Mutational analysis of a minibinder against a bacterial DUF1697 domain-containing protein

Target sequence: MATNTFIAFIRGINVSGCNKIKMTELQQLFIELDFKNVTTYIQSGNVVFRTNLEELDKIEQQIINGIKQTFGYLVQVIVLTKKSLETIYVSNPFLQDPNIDITKLHVTLLSNKPNENDIIPLNTLSKNEDTFIIIDKTIYLYCPNGYGKTPLNNNLFERKLKISATTRNWNTISKLVEISNL

Starting binder sequence: MSEIEKELLKLIDELSKKYGIKLPFYDNEEDVIKAAGYLGGKPIFPESEEMEKDLDRYDELDYQYREEKFKEKQ

This is the structural model for those sequences.
């Protein structure tokens, strides 16, 4: 059975002393789930791994169940194929501006494609010159004053779109692409 | 503790009790990106117009708090 590379984005761990998971323990859990070449990246819970499983929903549910059984936390997980992550990486529309500050770019990953009727009201929420562009299941964000101050945060998009979401800065996306090619 | 911070903490306590949820309180800028959801890892989808309005109040006060709090850290 051929193996493929996937990236798991774990939502809501290591936040304000809650849902604490050490990356070494997370790596061990993925190994116990029979995933191969497991590499974690930073405390927000990004994991690159290989498996012969082909269905993203099955992979996600195994990880969710494993975290619940091992650590006692109920968290959401978004899993992307290597190809999907690479598509996200090359498709960032804010990079058409060569002067943009890359450190102010973020990506919110959605578990499903949002309904257009839920998207339209979001266009009235821009503050502090923060902007976003939604393509398929991805929200590209530009936060010139930093993500910590933006009203356009992960929880707002989840609530307004009624879709589970996970946000990472652009450097994390770039690094995960690099790790996925090793 | 600032007045905005006190108001935010009171609102968090009120809404947590009213809806049986936990709303974030951010000590630092990095936690804002890490808090993908309200504590417990499950997204909160409003079940009523009242809940949506209450969460909008939280968002506005949280935004004001973060504007004040993280300005001092720059």

All structures and binding outcomes below are computed predictions, and none was checked by experiment.

1. The first variant combined E29W, G40A and D56S in the binder. E29 had rested on target G148, G40 had grazed target N19 and L74, and D56 had formed salt bridges with target R159 and K160. As a result of these mutations, much predicted affinity was lost, and the starting design remained the incumbent. The binder shifted: W29 lay against target G148 and K149, A40 met target C18, and S56 offered only a hydrogen bond to target K160. Lost charge pairing may have contributed, but no mutation was isolated.

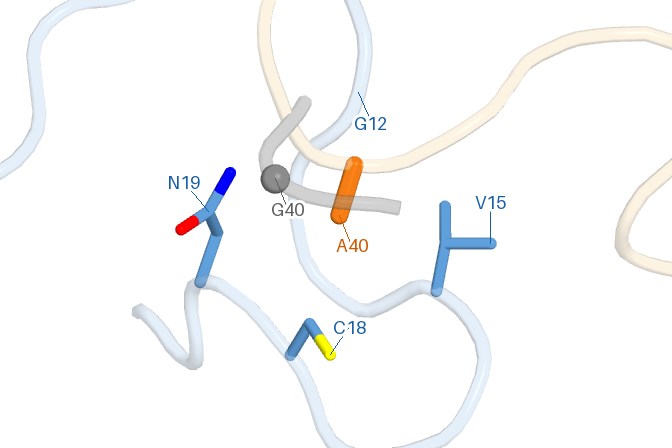
G40A near target G12, V15, C18 and N19, with the old binder laid onto the new pose (old side chain gray, new orange, target residues blue). Here and below, any dashes link polar atoms that lie close in one sampled model; a bond that most other predictions lack is treated as absent in the text.

2. V32L enlarged a helix 2 residue that packed against target Y147 and G148. The mutation was expected to weaken binding and was dropped. L32 kept the same partners, but neighboring binder I33 lost its packing on target T167, R168 and N169. Leucine may have seated the helix less favorably.

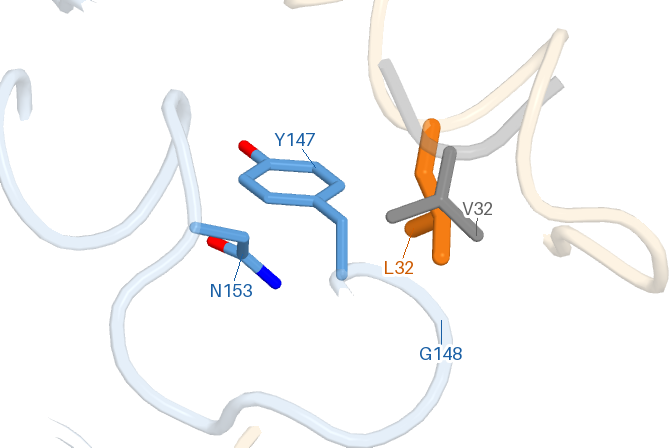
V32L beside target Y147, G148 and N153.

3. K34D reversed the charge of a helix 2 residue that only brushed target G12, N14 and V15. The model indicated that, should K34D be adopted, the target would be held about equally tightly, so the incumbent stood. D34 also made only glancing contacts, even with positively charged target R168, suggesting that neither charge was put to use.

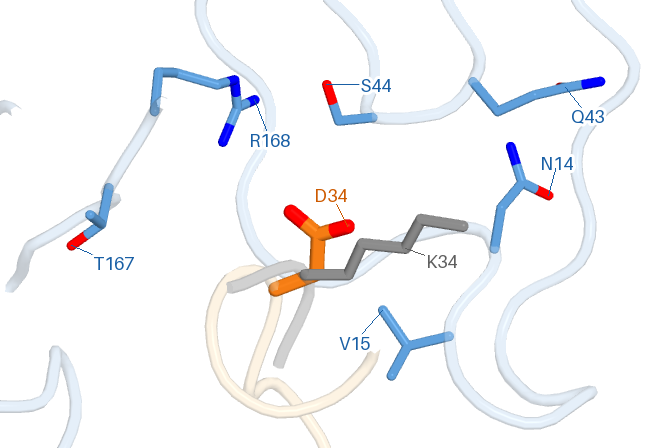
K34D with target N14, V15, S44 and R168.

4. V32W placed a large aromatic ring where valine had met target Y147 and G148. In silico, the variant's affinity was on par with the incumbent's, and it was not retained. W32 kept those partners and reached target N153, while binder I33 exchanged target T167, R168 and N169 for G148. The added surface may have offset that loss; bulk alone evidently did not explain the leucine result.

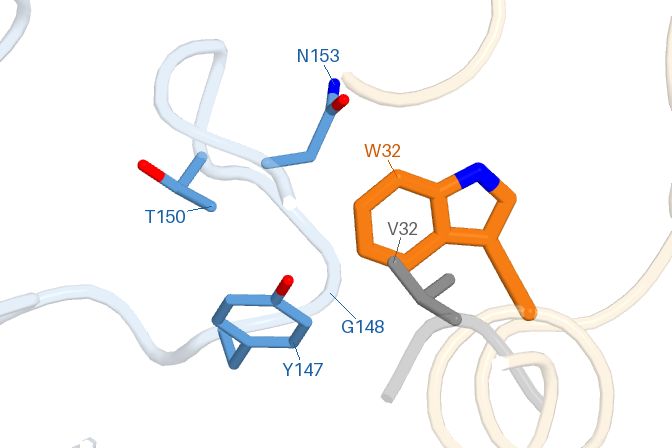
V32W among target Y147, G148, T150 and N153.

5. F70N replaced a helix 3 phenylalanine that lay against target G148. It appeared in the prediction to impair binding severely and was discarded. The variant could not be placed reliably on the target. Glycine leaves the backbone exposed for a flat ring to cover, a role that small, polar asparagine probably could not fill.

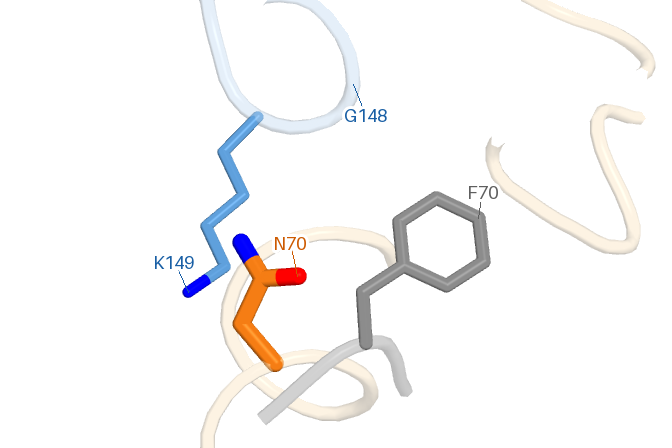
F70N near target G148 and K149, with the variant laid onto the earlier design's pose.

6. G40N added a side chain to a binder loop position that skimmed target N19 and L74. Carrying G40N, the binder was improved in predicted binding and became the incumbent. N40 scarcely reached target L74, and the binder lost salt bridges from D56 to target R159 and E60 to target K127, along with the hydrogen bond from E67 to target N128. The contacts did not explain the gain.

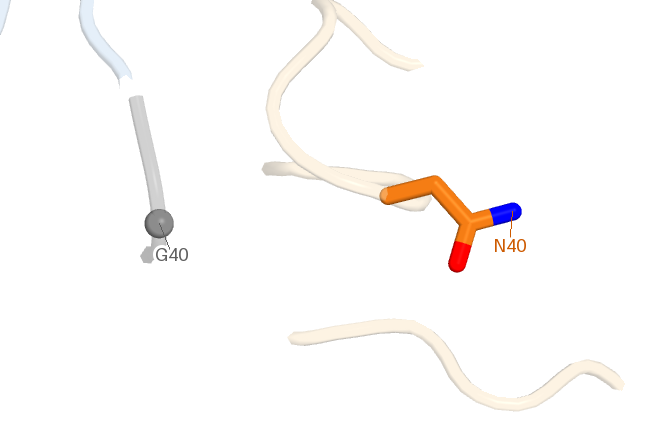
G40N, with the old binder laid onto the new pose and no target residue close enough to be drawn.

7. I33V shortened a helix 2 side chain that packed on target Y147, T167, R168 and N169. As a result, computed affinity fell sharply, and isoleucine was kept. V33 still met target Y147 and T167 but no longer R168 or N169, although binder D56 regained its salt bridge to target R159. Isoleucine's extra carbon was probably needed to span this patch.

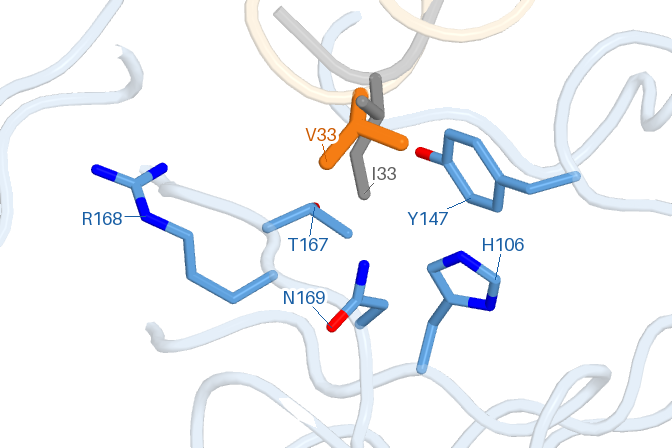
I33V with target H106, Y147, T167, R168 and N169.

8. R66H altered a helix 3 arginine that hydrogen-bonded to the backbone of target G148 and T150. It was expected to weaken binding greatly and was not adopted. No dependable binding geometry emerged. Histidine is shorter and probably could not reach the backbone carbonyls on which this incumbent seemed to rely.

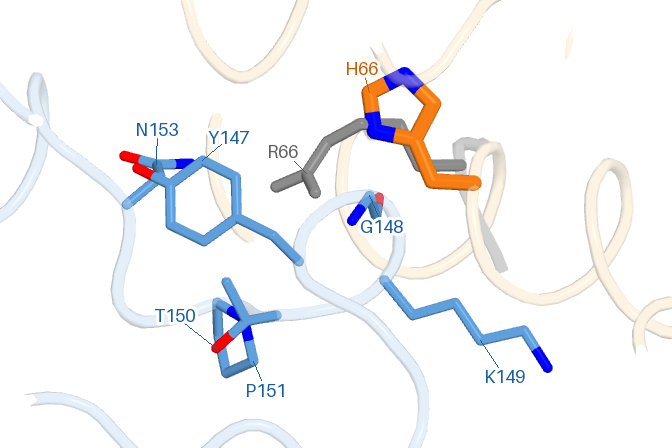
R66H near target G148, K149, T150 and N153.

9. V32A trimmed the valine that sat against target Y147 and G148. Were it adopted, the target was predicted to be held more weakly, so the incumbent was unchanged. A32 retained only target G148, and the binder moved. Binder Y38 gained packing, but D31 lost its hydrogen bond to target S16, and I33 left target T167 and R168. In this background, valine may have helped to position helix 2.

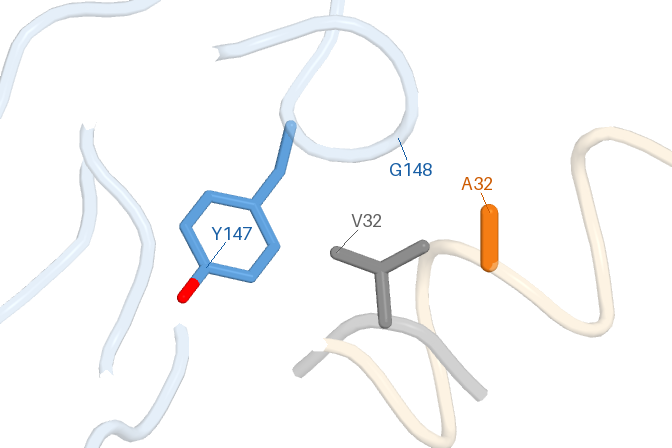
V32A beside target Y147 and G148.

10. This variant combined V32A, K34H and R66H. In the incumbent, V32 packed on target Y147 and G148, K34 lay on target V15, and R66 bonded to the backbone of target G148 and T150. In silico, affinity improved over the incumbent, and all three mutations were carried forward. A32 packed on target Y147, H34 settled against target S44 and R168, and H66 only grazed target G148 and K149. Binder I33 gained target H106, while binder E29 and Y38 formed hydrogen bonds to the backbone of target Y147 and G12, respectively. Because V32A and R66H had each been unfavorable alone, the combination presumably allowed a different fit. K34H was never tested separately and could not be given the credit.

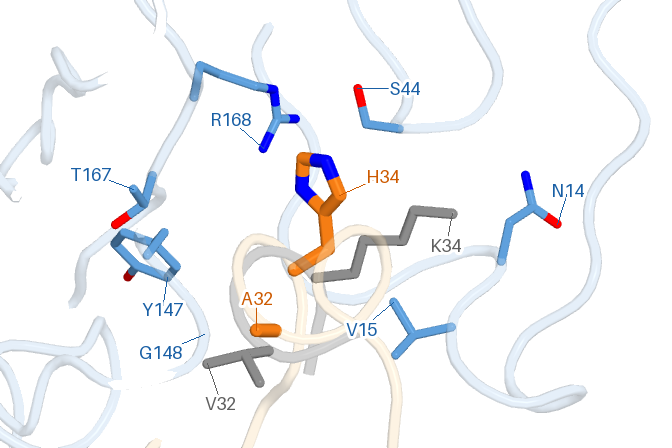
K34H and V32A with target V15, S44, Y147, G148 and R168.

11. E29H, A35S and E52N were introduced together. E29 had bonded to the backbone of target Y147, A35 had brushed target V15, N154 and N155, and E52 had paired with target K160. The set appeared to impair modelled binding heavily and was dropped. The complex was too uncertain to assign contacts. Removing two acidic side chains that faced a lysine- and arginine-rich surface was a plausible cause, though the individual effects were unresolved.

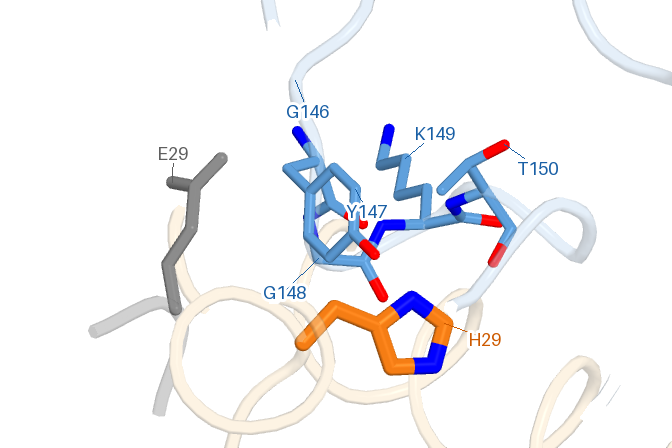
E29H near target Y147, G148 and K149, with the variant laid onto the earlier design's pose.

12. D62S changed a helix 3 aspartate that made marginal contact with target N153. Carrying D62S, the binder showed better predicted binding than the incumbent and replaced it. S62 had no persistent target contact, and the salt bridge from binder E60 to target K127, which had reappeared, was lost again. Removing an unpaired charge from the interface rim may have helped, but the contacts offered no direct explanation.

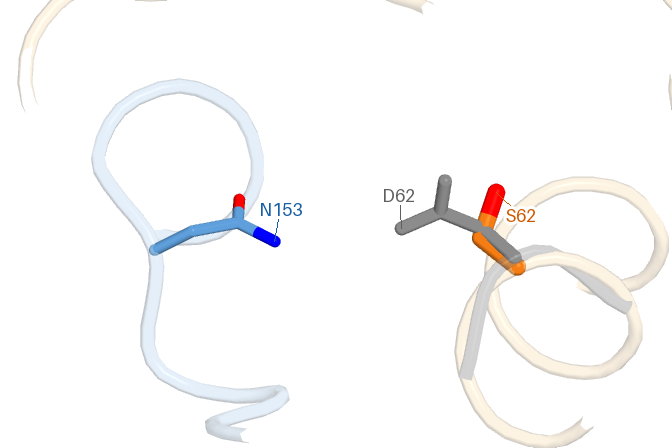
D62S beside target N153.

13. P24N replaced a binder loop proline that lightly touched target N155. As a result, a large share of the predicted affinity was lost, and proline was retained. N24 touched the same residue just as lightly, and binder F25 even gained a backbone hydrogen bond to target S16. The contacts did not account for the decline; proline's rigid ring may have held the loop before helix 2 in shape.

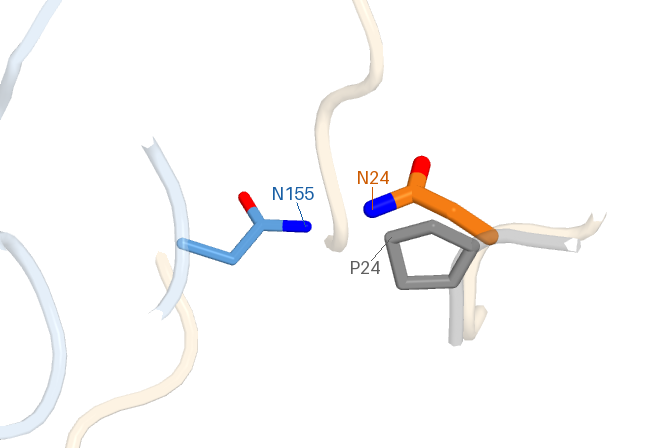
P24N beside target N155.

14. E29L, A32K and I33M together remodelled helix 2. E29 and A32 had both engaged target Y147, and I33 had packed on target H106, Y147, T167 and R168. The mutations were expected to weaken binding substantially and were not kept. L29 packed on target Y147 without the hydrogen bond, K32 bonded to the backbone of target G148 and T150, and M33 lost target H106. In the binder loop, G37 lost its hydrogen bonds to target R11 and N155, and Y38 its bond to target G12. The new contacts apparently did not repay these losses, which could not be traced to one mutation.

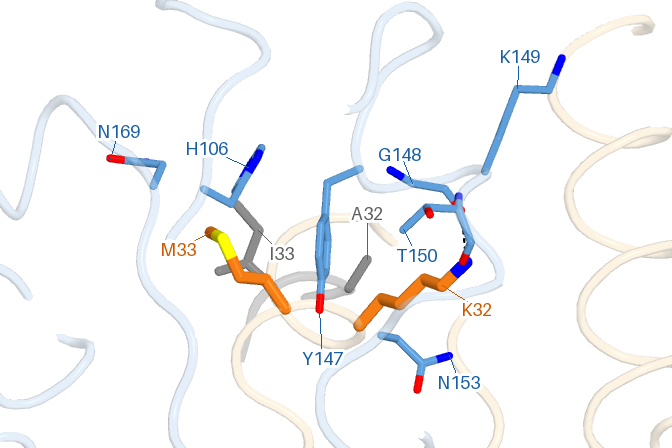
I33M and A32K with target H106, Y147, G148, T150 and N153.

15. P43L altered a loop proline nestled against target R11, Q76, E158 and S164. Should it be adopted, the prediction implied, the target would be held far more weakly, so the incumbent stood. No credible bound arrangement was obtained. Proline probably both fitted this site and constrained the loop, which the longer, more flexible leucine could not do.

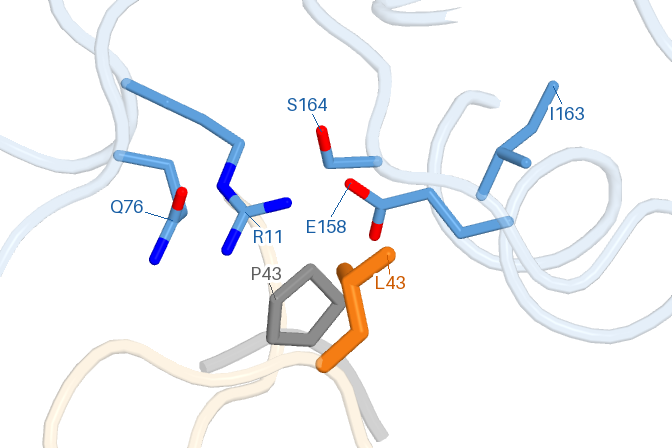
P43L among target R11, Q76, E158 and S164.

16. This variant combined E29D, D31E and N40Y. E29 had packed and hydrogen-bonded with target Y147, D31 had packed on target V15 and bonded to S16, and N40 had skimmed target L74. In silico, affinity declined steeply relative to the incumbent, and the variant was set aside. Its position on the target was unresolved. Charge was conserved, so the altered reach of the acids or the bulk of tyrosine could have been responsible.

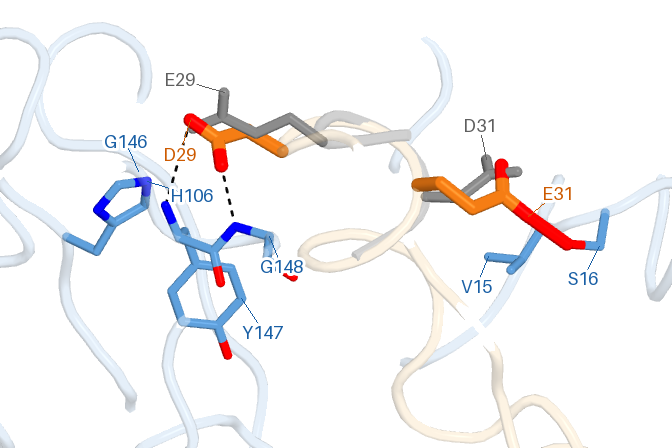
E29D and D31E near target V15, S16, Y147 and G148.

17. Y38M replaced a loop tyrosine that hydrogen-bonded to target N19 and the backbone of target G12. It appeared to have essentially no effect on computed binding, and tyrosine stayed. M38 only brushed target R11, G12, N19 and V75, while binder G41 gained a backbone hydrogen bond to target Q76. The tyrosine's bonds were seemingly dispensable, or were compensated elsewhere in the loop.

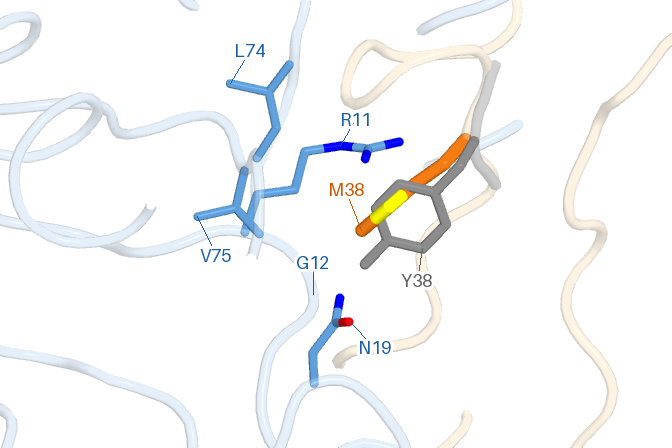
Y38M with target R11, G12, N19 and V75.

18. E29Q neutralized the glutamate that packed on target Y147 and bonded to its backbone. Carrying E29Q, the binder was markedly impaired in predicted binding, and the incumbent was retained. The model gave no trustworthy placement. Since glutamine is nearly the same size, the carboxylate itself probably mattered, as a strong hydrogen-bond acceptor. This was consistent with the poor results of the other variants mutated at position 29, including the one whose shorter aspartate kept the charge.

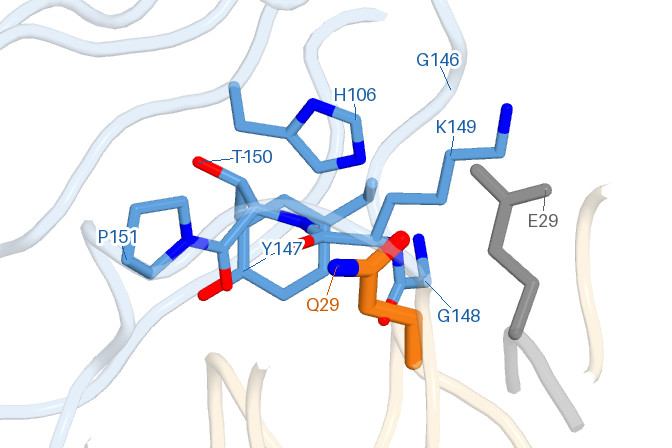
E29Q near target Y147, G148 and K149, with the variant laid onto the earlier design's pose.

The best design overall was variant 12, carrying V32A, K34H, G40N, D62S and R66H. Its interface was modelled with confidence, and its predicted binding was far better than that of the starting design.

Final binder sequence: MSEIEKELLKLIDELSKKYGIKLPFYDNEEDAIHAAGYLNGKPIFPESEEMEKDLDRYDELSYQYHEEKFKEKQ

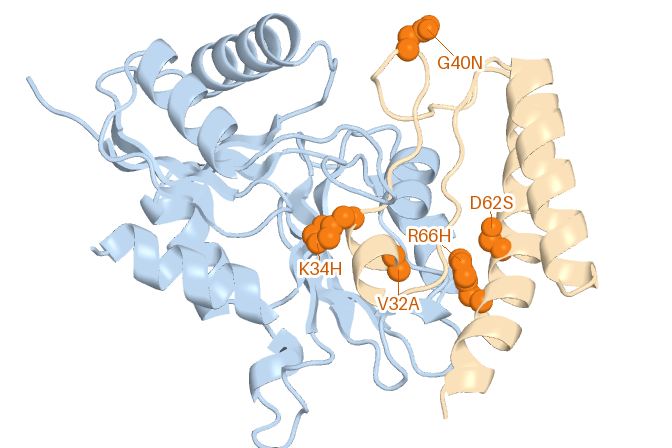
The final complex, with the target pale blue, the binder pale orange and the side chains that differ from the start shown as orange spheres.

Taken together, the predictions favored a binder that covered the target's Y147–G148 loop and the neighboring strands. The preferred side chains were glutamate at binder position 29 for the backbone of target Y147, isoleucine at 33 to span target H106, Y147, T167 and R168, and an aromatic ring at 70 over target G148. Alanine at 32 and histidine at 66 were favored only when introduced together with histidine at 34. Prolines were preferred at binder positions 24 and 43, the latter packing against target R11, Q76, E158 and S164.

The modelled interface also rested on contacts that were never tested singly. Binder D31 bonded to target S16, the backbone of binder G37 bonded to target R11 and N155, and binder F45 packed on target E158, K162 and I163. The acidic binder residues E52, D56 and D59 complemented target R159 and K160. Binder position 38 tolerated methionine, while peripheral positions 40 and 62 did better with asparagine and serine, for reasons the contacts left open.

The predictions argued against neutralizing binder E29, shortening I33, making F70 small and polar, replacing either of those prolines, or removing R66 without accompanying changes. They also cautioned against judging a mutation by added contacts, since several variants gained some and still fared worse.